User: My target is an alpha/beta hydrolase family protein from Eubacteriales.

Target sequence: MLFQTYGDRRNPAVLFFHAMGVTGASSEPIARYLQDRYFCILPTSTVYCEGQKYVSKADEVRQVEEYLKSQGVERLELVAASSIGADLAMAFLTGTKLPFIRK

Starting minibinder, 75 residues: SSKEAVRLILEEYRRLEEEAEKRGESFPPMFIFEPGEDNIPPEIAASLTEEALELAEKLAEAARKSGRRMSVLVN

A model of the two together, with the target as the first chain:
């Protein structure tokens, strides 16, 4: 999984999930609009990452969790998902082991 | 705050949607999950296609299970 970010890591985080047939870069215009106030995180599903293999939605969720940990993210202000990208957002919100997501 | 983030997303979403419309293109819906619980308002449900409503209901249920509220931005 590849991650693009906009804004300062110390700001509150906003997580984006892209639509089918595109990458995390599709959310860049919105992320750039928020970047002065928010740490915007734009993952690209392994389906669209050259040299990576898609395993399962649970594995995609795990990779997002590991990235959030690696960046010191302890809070998400919100999750925003484009079109069918909401399927992975839903899997993340319901399946994540990160304790701060439940609040 | 999540309200401020949603306001900023909405402002830019509307601009991008207007640009897409000028090109004769649709702009995809965006689903926002913020703190709180939510249900799809009846007036929103009435404006959605059957497929979009089914997706929105699944997302609203997922949001409730995670303690988050879902908002929908649609073209």
């Amino acid at each position: 999984m590849l991650f693009q970010t906009y804004g300062d890591r110390r700001n509150p985080a906003v997580l984006f999930f892209h639509a089918m047939g595109v990458t995390g870069a599709s959310s860049e215009p919105i992320a750039r609009y928020l970047q002065d106030r928010y740490f915007c995180i734009l993952p690209t599903s392994t389906v669209y990452c050259e040299g990576q293999k898609y395993v399962s939605k649970a594995d995609e969720v795990r990779q997002v969790e590991e990235y959030l940990k690696s960046q010191g993210v302890e809070r998400l202000e919100l999750v925003a998902a484009s079109s069918i990208g909401a399927d992975l957002a839903m899997a993340f919100l319901t399946g994540t082991k990160l304790p701060f997501i439940r609040k | 705050s999540s309200k401020e983030a949603v306001r900023l997303i909405l402002e830019e979403y509307r601009r991008l949607e207007e640009e897409a419309e000028k090109r004769g293109e649709s702009f995809p819906p965006m689903f926002i999950f913020e703190p709180g619980e939510d249900n799809i308002p009846p007036e929103i449900a009435a404006s959605l296609t059957e497929e979009a409503l089914e997706l929105a209901e699944k997302l609203a249920e997922a949001a409730r299970k995670s303690g988050r509220r879902m908002s929908v931005l649609v073209n």

Where does the binder sit?

Model: Its first helix lies against target Ile30, Tyr33, Leu34 and Leu78. Its first strand pairs with the target's backbone at Val79 and Ala81, and its third helix meets the target helix bearing Ala86, Met90 and Leu93. All structures and binding changes here are computed predictions, not observations.

User: Could the binder mutations p.Leu8Glu and p.Arg68Ser boost affinity?

Model: No, they likely reduce it greatly. Binder Leu8 normally rests against target Tyr33 and Leu34, and binder Arg68 against target Leu93. The variant has no reliable pose, but a charge on that hydrophobic patch may be costly.

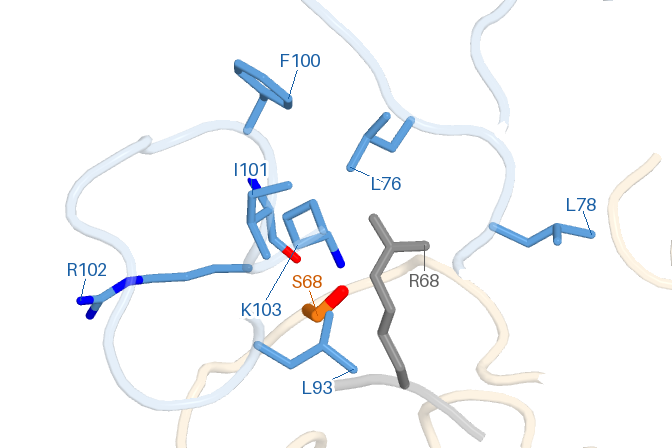
Binder p.Arg68Ser, overlaid on the earlier pose near target Leu93 and Ile101, with the old side chain gray, the new orange and target residues blue. These views use one predicted model apiece and draw its polar contacts as dashes; only those that persist from model to model count as bonds in the text.

User: Is combining p.Leu16Ala, p.Phe31Asn, p.Lys65Ser and p.Arg68Lys neutral for binding?

Model: No, it is predicted to be very detrimental, with no dependable placement. Binder Leu16 covers target Pro29 and Ile30, and binder Phe31 covers target Ser83 and Ala86, so lost nonpolar surface is a plausible cause.

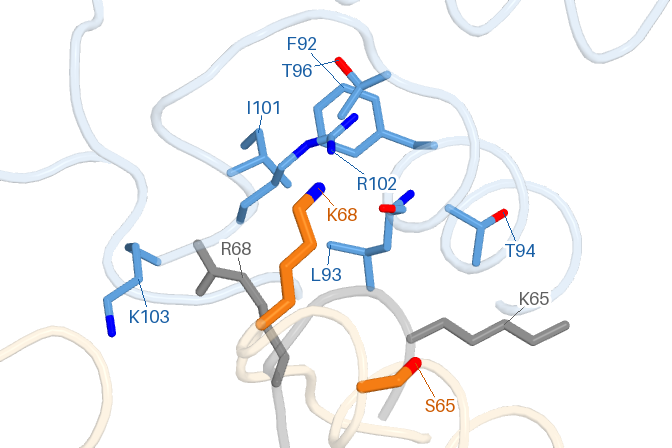
Binder p.Arg68Lys and p.Lys65Ser, overlaid on the earlier pose near target Leu93 and Ile101.

User: Should I expect p.Ser2Arg with p.Pro29Phe to boost binding?

Model: No, expect a decline. Binder Ser2 and Pro29 make backbone hydrogen bonds to target Glu77 and Ser83, respectively. The new pose is uncertain, but proline's rigidity may help shape its loop.

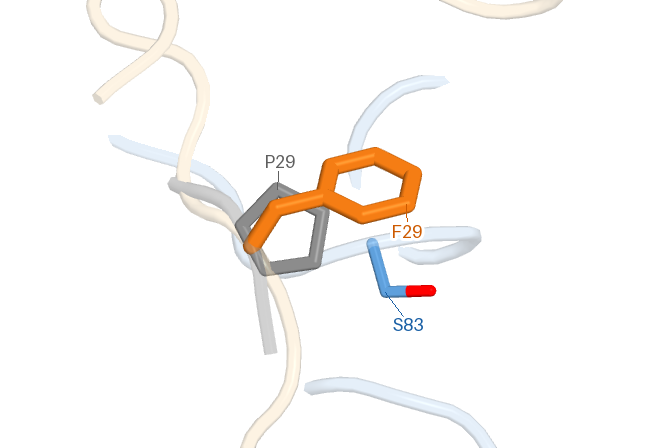
Binder p.Pro29Phe beside target Ser83.

User: Would the binder bind better or worse after p.Pro28Leu, p.Pro29Leu, p.Ile32Trp and p.Ala62Phe?

Model: Far worse, by prediction, and no clear pose emerges. Binder Ile32 and Ala62 sit against target Leu78 and Met90, respectively. Large rings may crowd those spots, while removing two prolines may loosen the loop.

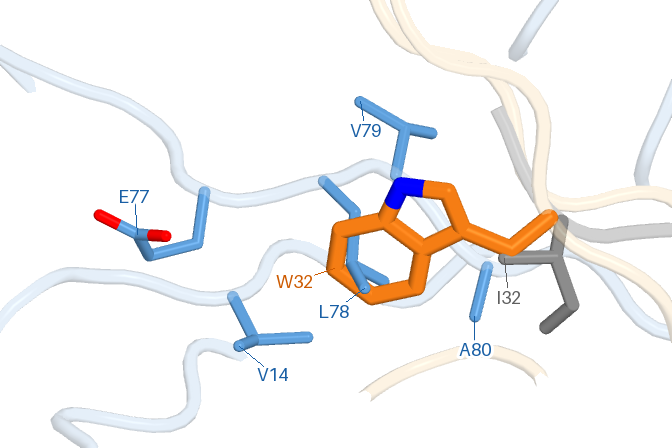
Binder p.Ile32Trp, overlaid on the earlier pose near target Leu78 and Ala80.

User: Could p.Glu12Ile with p.Ser66Ile strengthen binding?

Model: Yes, a gain is predicted, and this becomes the working design. Binder position 12 still meets target Ile30 and Tyr33, and position 66 target Leu93, but both now offer hydrophobic side chains to these largely nonpolar partners. Binder Pro35 and Arg68 also gain contact with target Phe100. Either mutation could be responsible.

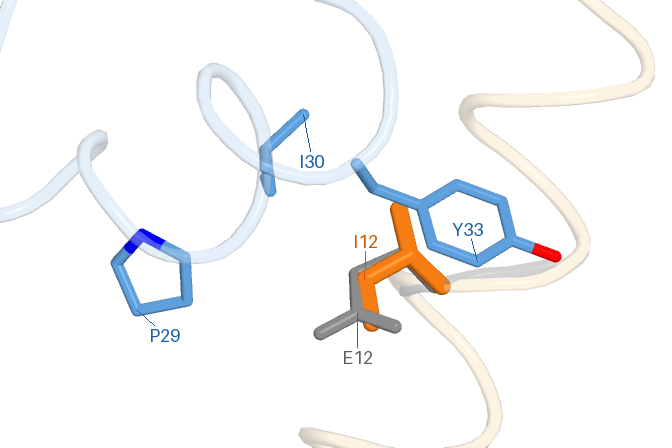
Binder p.Glu12Ile beside target Pro29, Ile30 and Tyr33.

User: Is p.Met30Phe with p.Ala62Met a neutral change?

Model: No, predicted binding falls sharply. Binder Met30 nestles against target Ile30 and Ala80, while binder Ala62 grazes target Met90. The larger replacements may not fit, though there is no trustworthy pose to check.

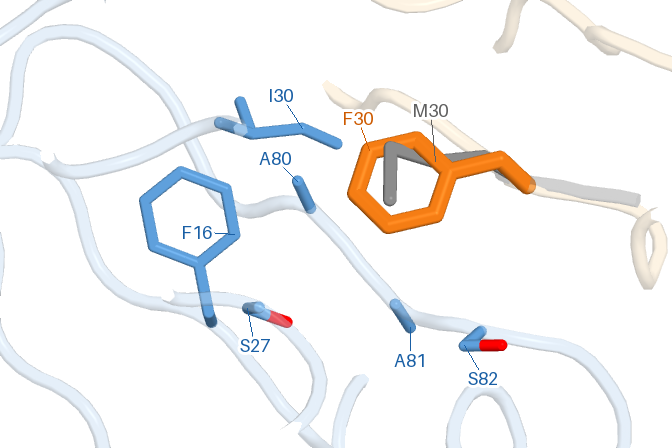
Binder p.Met30Phe among target Phe16, Ile30 and Ala80.

User: Should I expect a boost from p.Leu8Met, p.Pro28Ser, p.Phe31Ile and p.Phe33Trp?

Model: No, expect a steep decline, with the placement unresolved. Binder Phe31 and Phe33 pair with the target strand while their rings reach the neighboring target helix. Reshaping both may spoil that fit, although the other mutations could contribute.

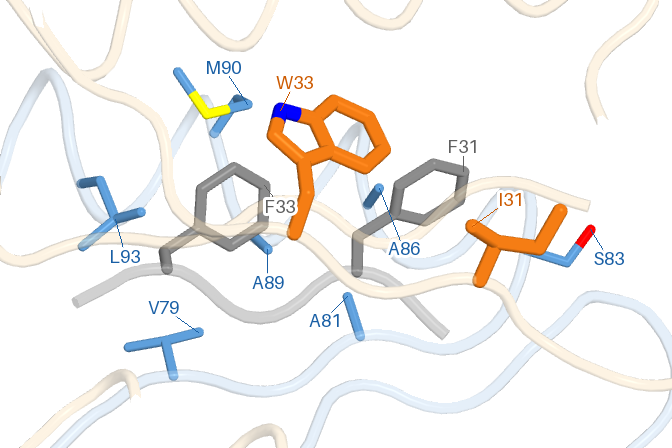
Binder p.Phe33Trp and p.Phe31Ile, overlaid on the earlier pose near target Val79, Ala86 and Leu93.

User: Would binding be better or worse after p.Ile66Ser and p.Arg68Ile?

Model: Better, by prediction, making this the working design. Binder position 68 moves from target Phe100 to target Leu93, taking over the hydrophobic contact that position 66 gives up. Elsewhere, binder Leu8 reaches target Tyr38, binder Leu55 meets target Ile84, and binder Lys58 forms a salt bridge with target Asp87, any of which may help.

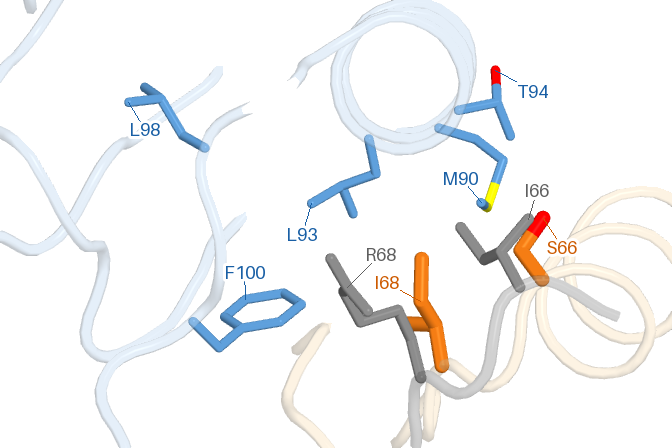
Binder p.Arg68Ile and p.Ile66Ser near target Met90, Leu93 and Phe100.

User: Could p.Glu4Leu with p.Ile68Arg raise affinity?

Model: No, a large drop is predicted. Binder position 4 loses its salt bridge to target Arg37, and Arg68 keeps the contact with target Leu93 but brings a charge beside it. Binder Ile32 and Phe33 also lose some packing. Neither mutation can be blamed alone.

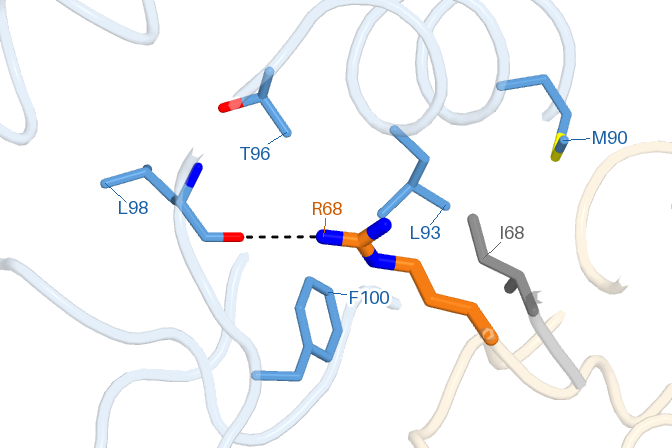
Binder p.Ile68Arg near target Leu93 and Phe100.

User: Are p.Arg15Ser, p.Phe33Trp, p.Glu34Gln and p.Ala62Ser neutral together?

Model: No, they are computed to be very detrimental. Binder Trp33 keeps the strand pairing and adds contact with target Ala81. However, binder position 15 loses its hydrogen bond and packing with target Tyr33, and Ser62 only brushes target Met90. Those losses, or strain from the larger ring, may explain it.

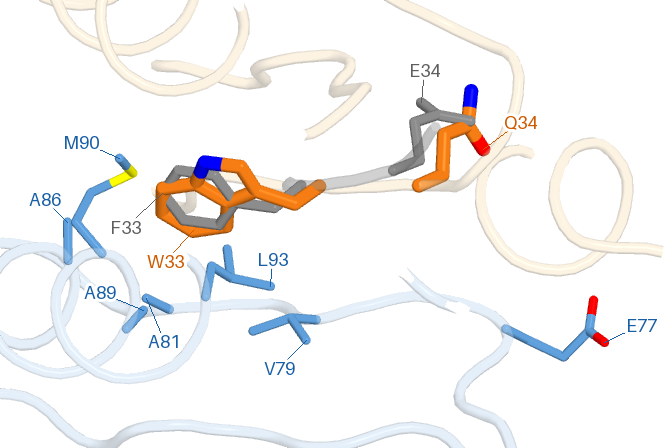
Binder p.Phe33Trp and p.Glu34Gln near target Glu77, Val79 and Ala81.

User: Should I expect p.Ile9Arg with p.Phe33Met to help?

Model: No, expect much weaker binding, without a credible pose. Binder Ile9 lies against target Leu34 and Leu78, where arginine would probably bury a charge. Binder Met33 also lacks the ring that spans target Val79, Ala89 and Leu93.

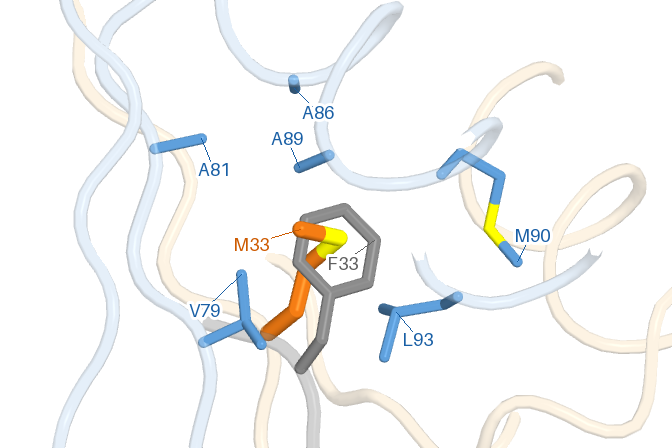
Binder p.Phe33Met, overlaid on the earlier pose near target Val79, Ala89 and Leu93.

User: Would it bind better or worse after p.Ile12Gln and p.Leu59Ala?

Model: Worse, the prediction suggests. Binder Gln12 retains its neighbors and adds a hydrogen bond to the backbone of target Pro29. But binder positions 59 and 33 both lose contact with target Ala86, so shortening the leucine may leave a gap.

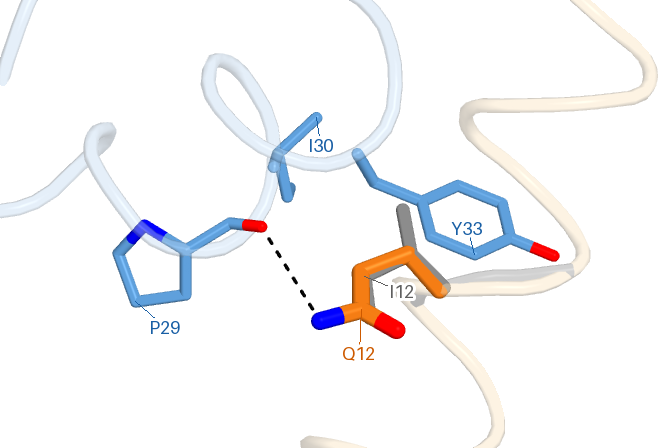
Binder p.Ile12Gln beside target Pro29, Ile30 and Tyr33.

User: Could p.Leu55Phe with p.Leu59Phe boost affinity?

Model: No, a reduction is predicted. Binder Phe55 still touches target Ile84, and binder Phe59 adds target Asp87 to its neighbors. Yet binder Lys58 loses its salt bridge to that aspartate, and binder Ala62 loses target Met90, suggesting the rings displace nearby contacts.

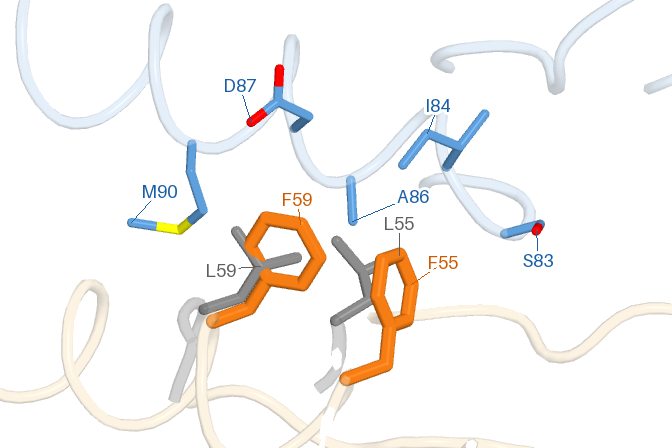
Binder p.Leu59Phe and p.Leu55Phe near target Ile84, Asp87 and Met90.

User: Is the variant with p.Arg15Met, p.Phe31Tyr, p.Glu34Gln and p.Ile68Val neutral?

Model: No, it is modelled as detrimental. Binder Tyr31 keeps phenylalanine's contacts, but Met15 loses the hydrogen bond to target Tyr33, and the shorter Val68 scarcely reaches target Leu93. The salt bridge to target Asp87 also disappears, so several losses may add up.

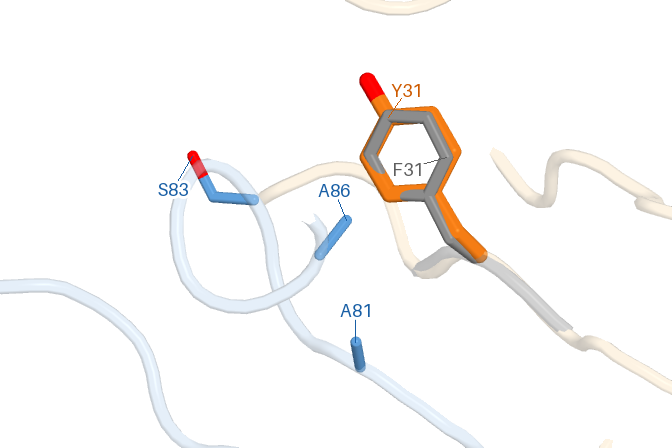
Binder p.Phe31Tyr beside target Ala81, Ser83 and Ala86.

User: Should I expect p.Glu4Leu, p.Ala5Met, p.Ile12Glu and p.Glu34Ile to boost binding?

Model: Yes, a boost is predicted, and this becomes the working design. Binder Met5 keeps alanine's packing against target Tyr38 and Leu78 and adds target Glu77. Binder Ile34 settles onto target Leu78, which glutamate only skims, while binder Glu12 keeps the same partners as isoleucine. Added nonpolar packing may outweigh losing the salt bridge to target Arg37 and the backbone hydrogen bonds at the binder's N-terminus, though no mutation is isolated.

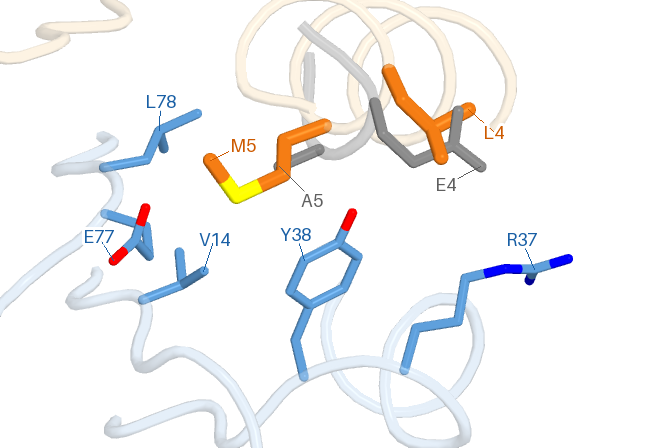
Binder p.Ala5Met and p.Glu4Leu near target Arg37, Tyr38, Glu77 and Leu78.

User: Would binding be better or worse after p.Phe33Trp and p.Ile68Trp?

Model: Much worse, according to the prediction. Binder Trp33 adds target Ala81 and Ala86. Binder position 68, which rests on target Lys103 in the working design, now spreads over target Leu76, Leu78, Val79, Leu93 and Ile101. Binder Ser66 and Met70 lose some packing, but the contacts do not explain so large a drop.

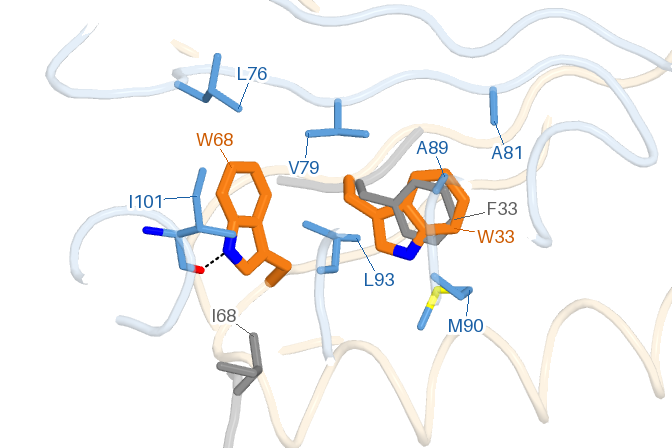
Binder p.Phe33Trp and p.Ile68Trp near target Val79, Leu93 and Ile101.

User: Could p.Ile9Leu with p.Pro35Glu improve affinity?

Model: No, expect a major loss, and the pose is unreliable. Binder Ile9 fits among target Ile30, Leu34 and Leu78, and binder Pro35 lies against target Ile101 and Arg102. Altered branching or losing proline's ring could disturb those fits.

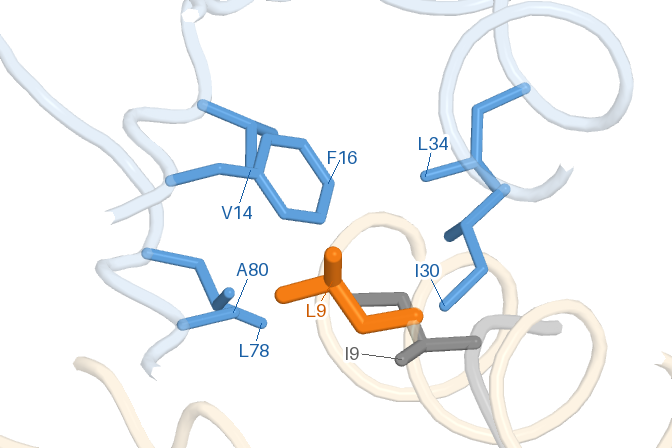
Binder p.Ile9Leu, overlaid on the earlier pose near target Ile30, Leu34 and Leu78.

User: Is combining p.Ser2Leu, p.Phe31Met, p.Leu59Phe and p.Ile68Tyr neutral?

Model: No, it is predicted to be highly detrimental. Binder Leu2 gains target Lys103, and binder Tyr68 reaches target Leu93, Thr94 and Phe100. However, binder Met31 and Pro29 lose their packing against target Ser83, binder Phe59 hardly meets target Met90, and binder Ile34 leaves target Leu78. Peripheral gains seemingly cannot replace central packing.

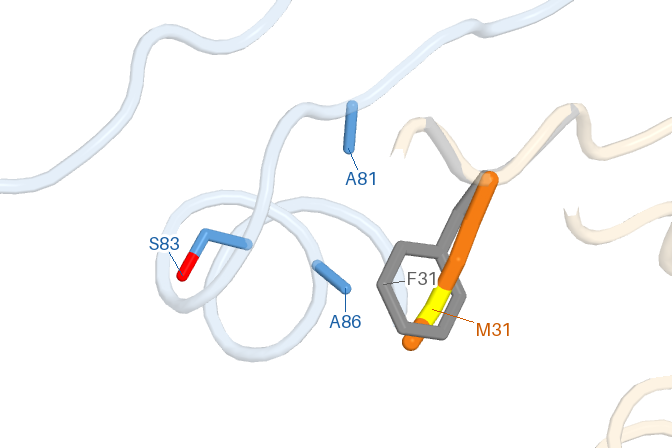
Binder p.Phe31Met beside target Ala81, Ser83 and Ala86.

User: Which design comes out best overall?

Model: The working design carrying p.Glu4Leu, p.Ala5Met, p.Glu34Ile and p.Arg68Ile, with binder positions 12 and 66 back at their starting residues. It is predicted to bind far better than the start.

Its sequence: SSKLMVRLILEEYRRLEEEAEKRGESFPPMFIFIPGEDNIPPEIAASLTEEALELAEKLAEAARKSGIRMSVLVN

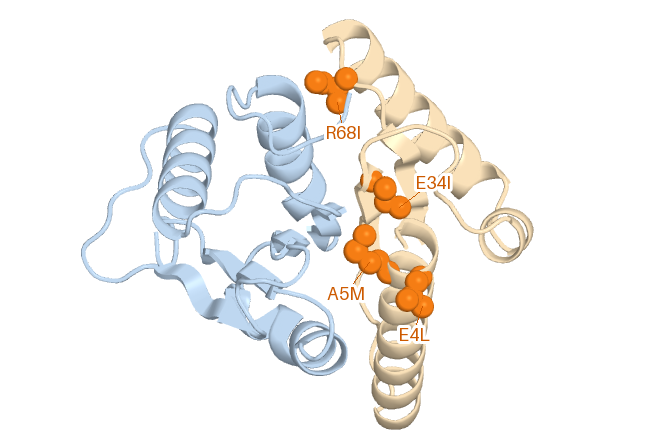
The whole final complex, with the target pale blue, the binder pale orange and side chains that differ from the start as orange spheres.

User: What does this target want from a binder?

Model: The predictions favor a paired strand surrounded by closely fitted hydrophobic side chains. On the binder, that means Phe31 and Phe33 along target Ala81 and Val79, Pro29 at target Ser83, Met30 at target Ile30, and Ile32 and Ile34 at target Leu78. The binder's first helix supplies nonpolar Met5, Leu8, Ile9 and Leu16, while position 12 accommodates glutamate or isoleucine. Medium aliphatic side chains are favored at binder Leu59 and Ile68.

The predictions disfavor charges at binder positions 8 and 9, replacing Pro29 or either strand phenylalanine, and extra bulk at positions 30, 32, 59 and 62. Every variant with binder Trp33 fares far worse, even when it touches more of the target. Because the mutations come in groups, these preferences for individual positions remain inferences.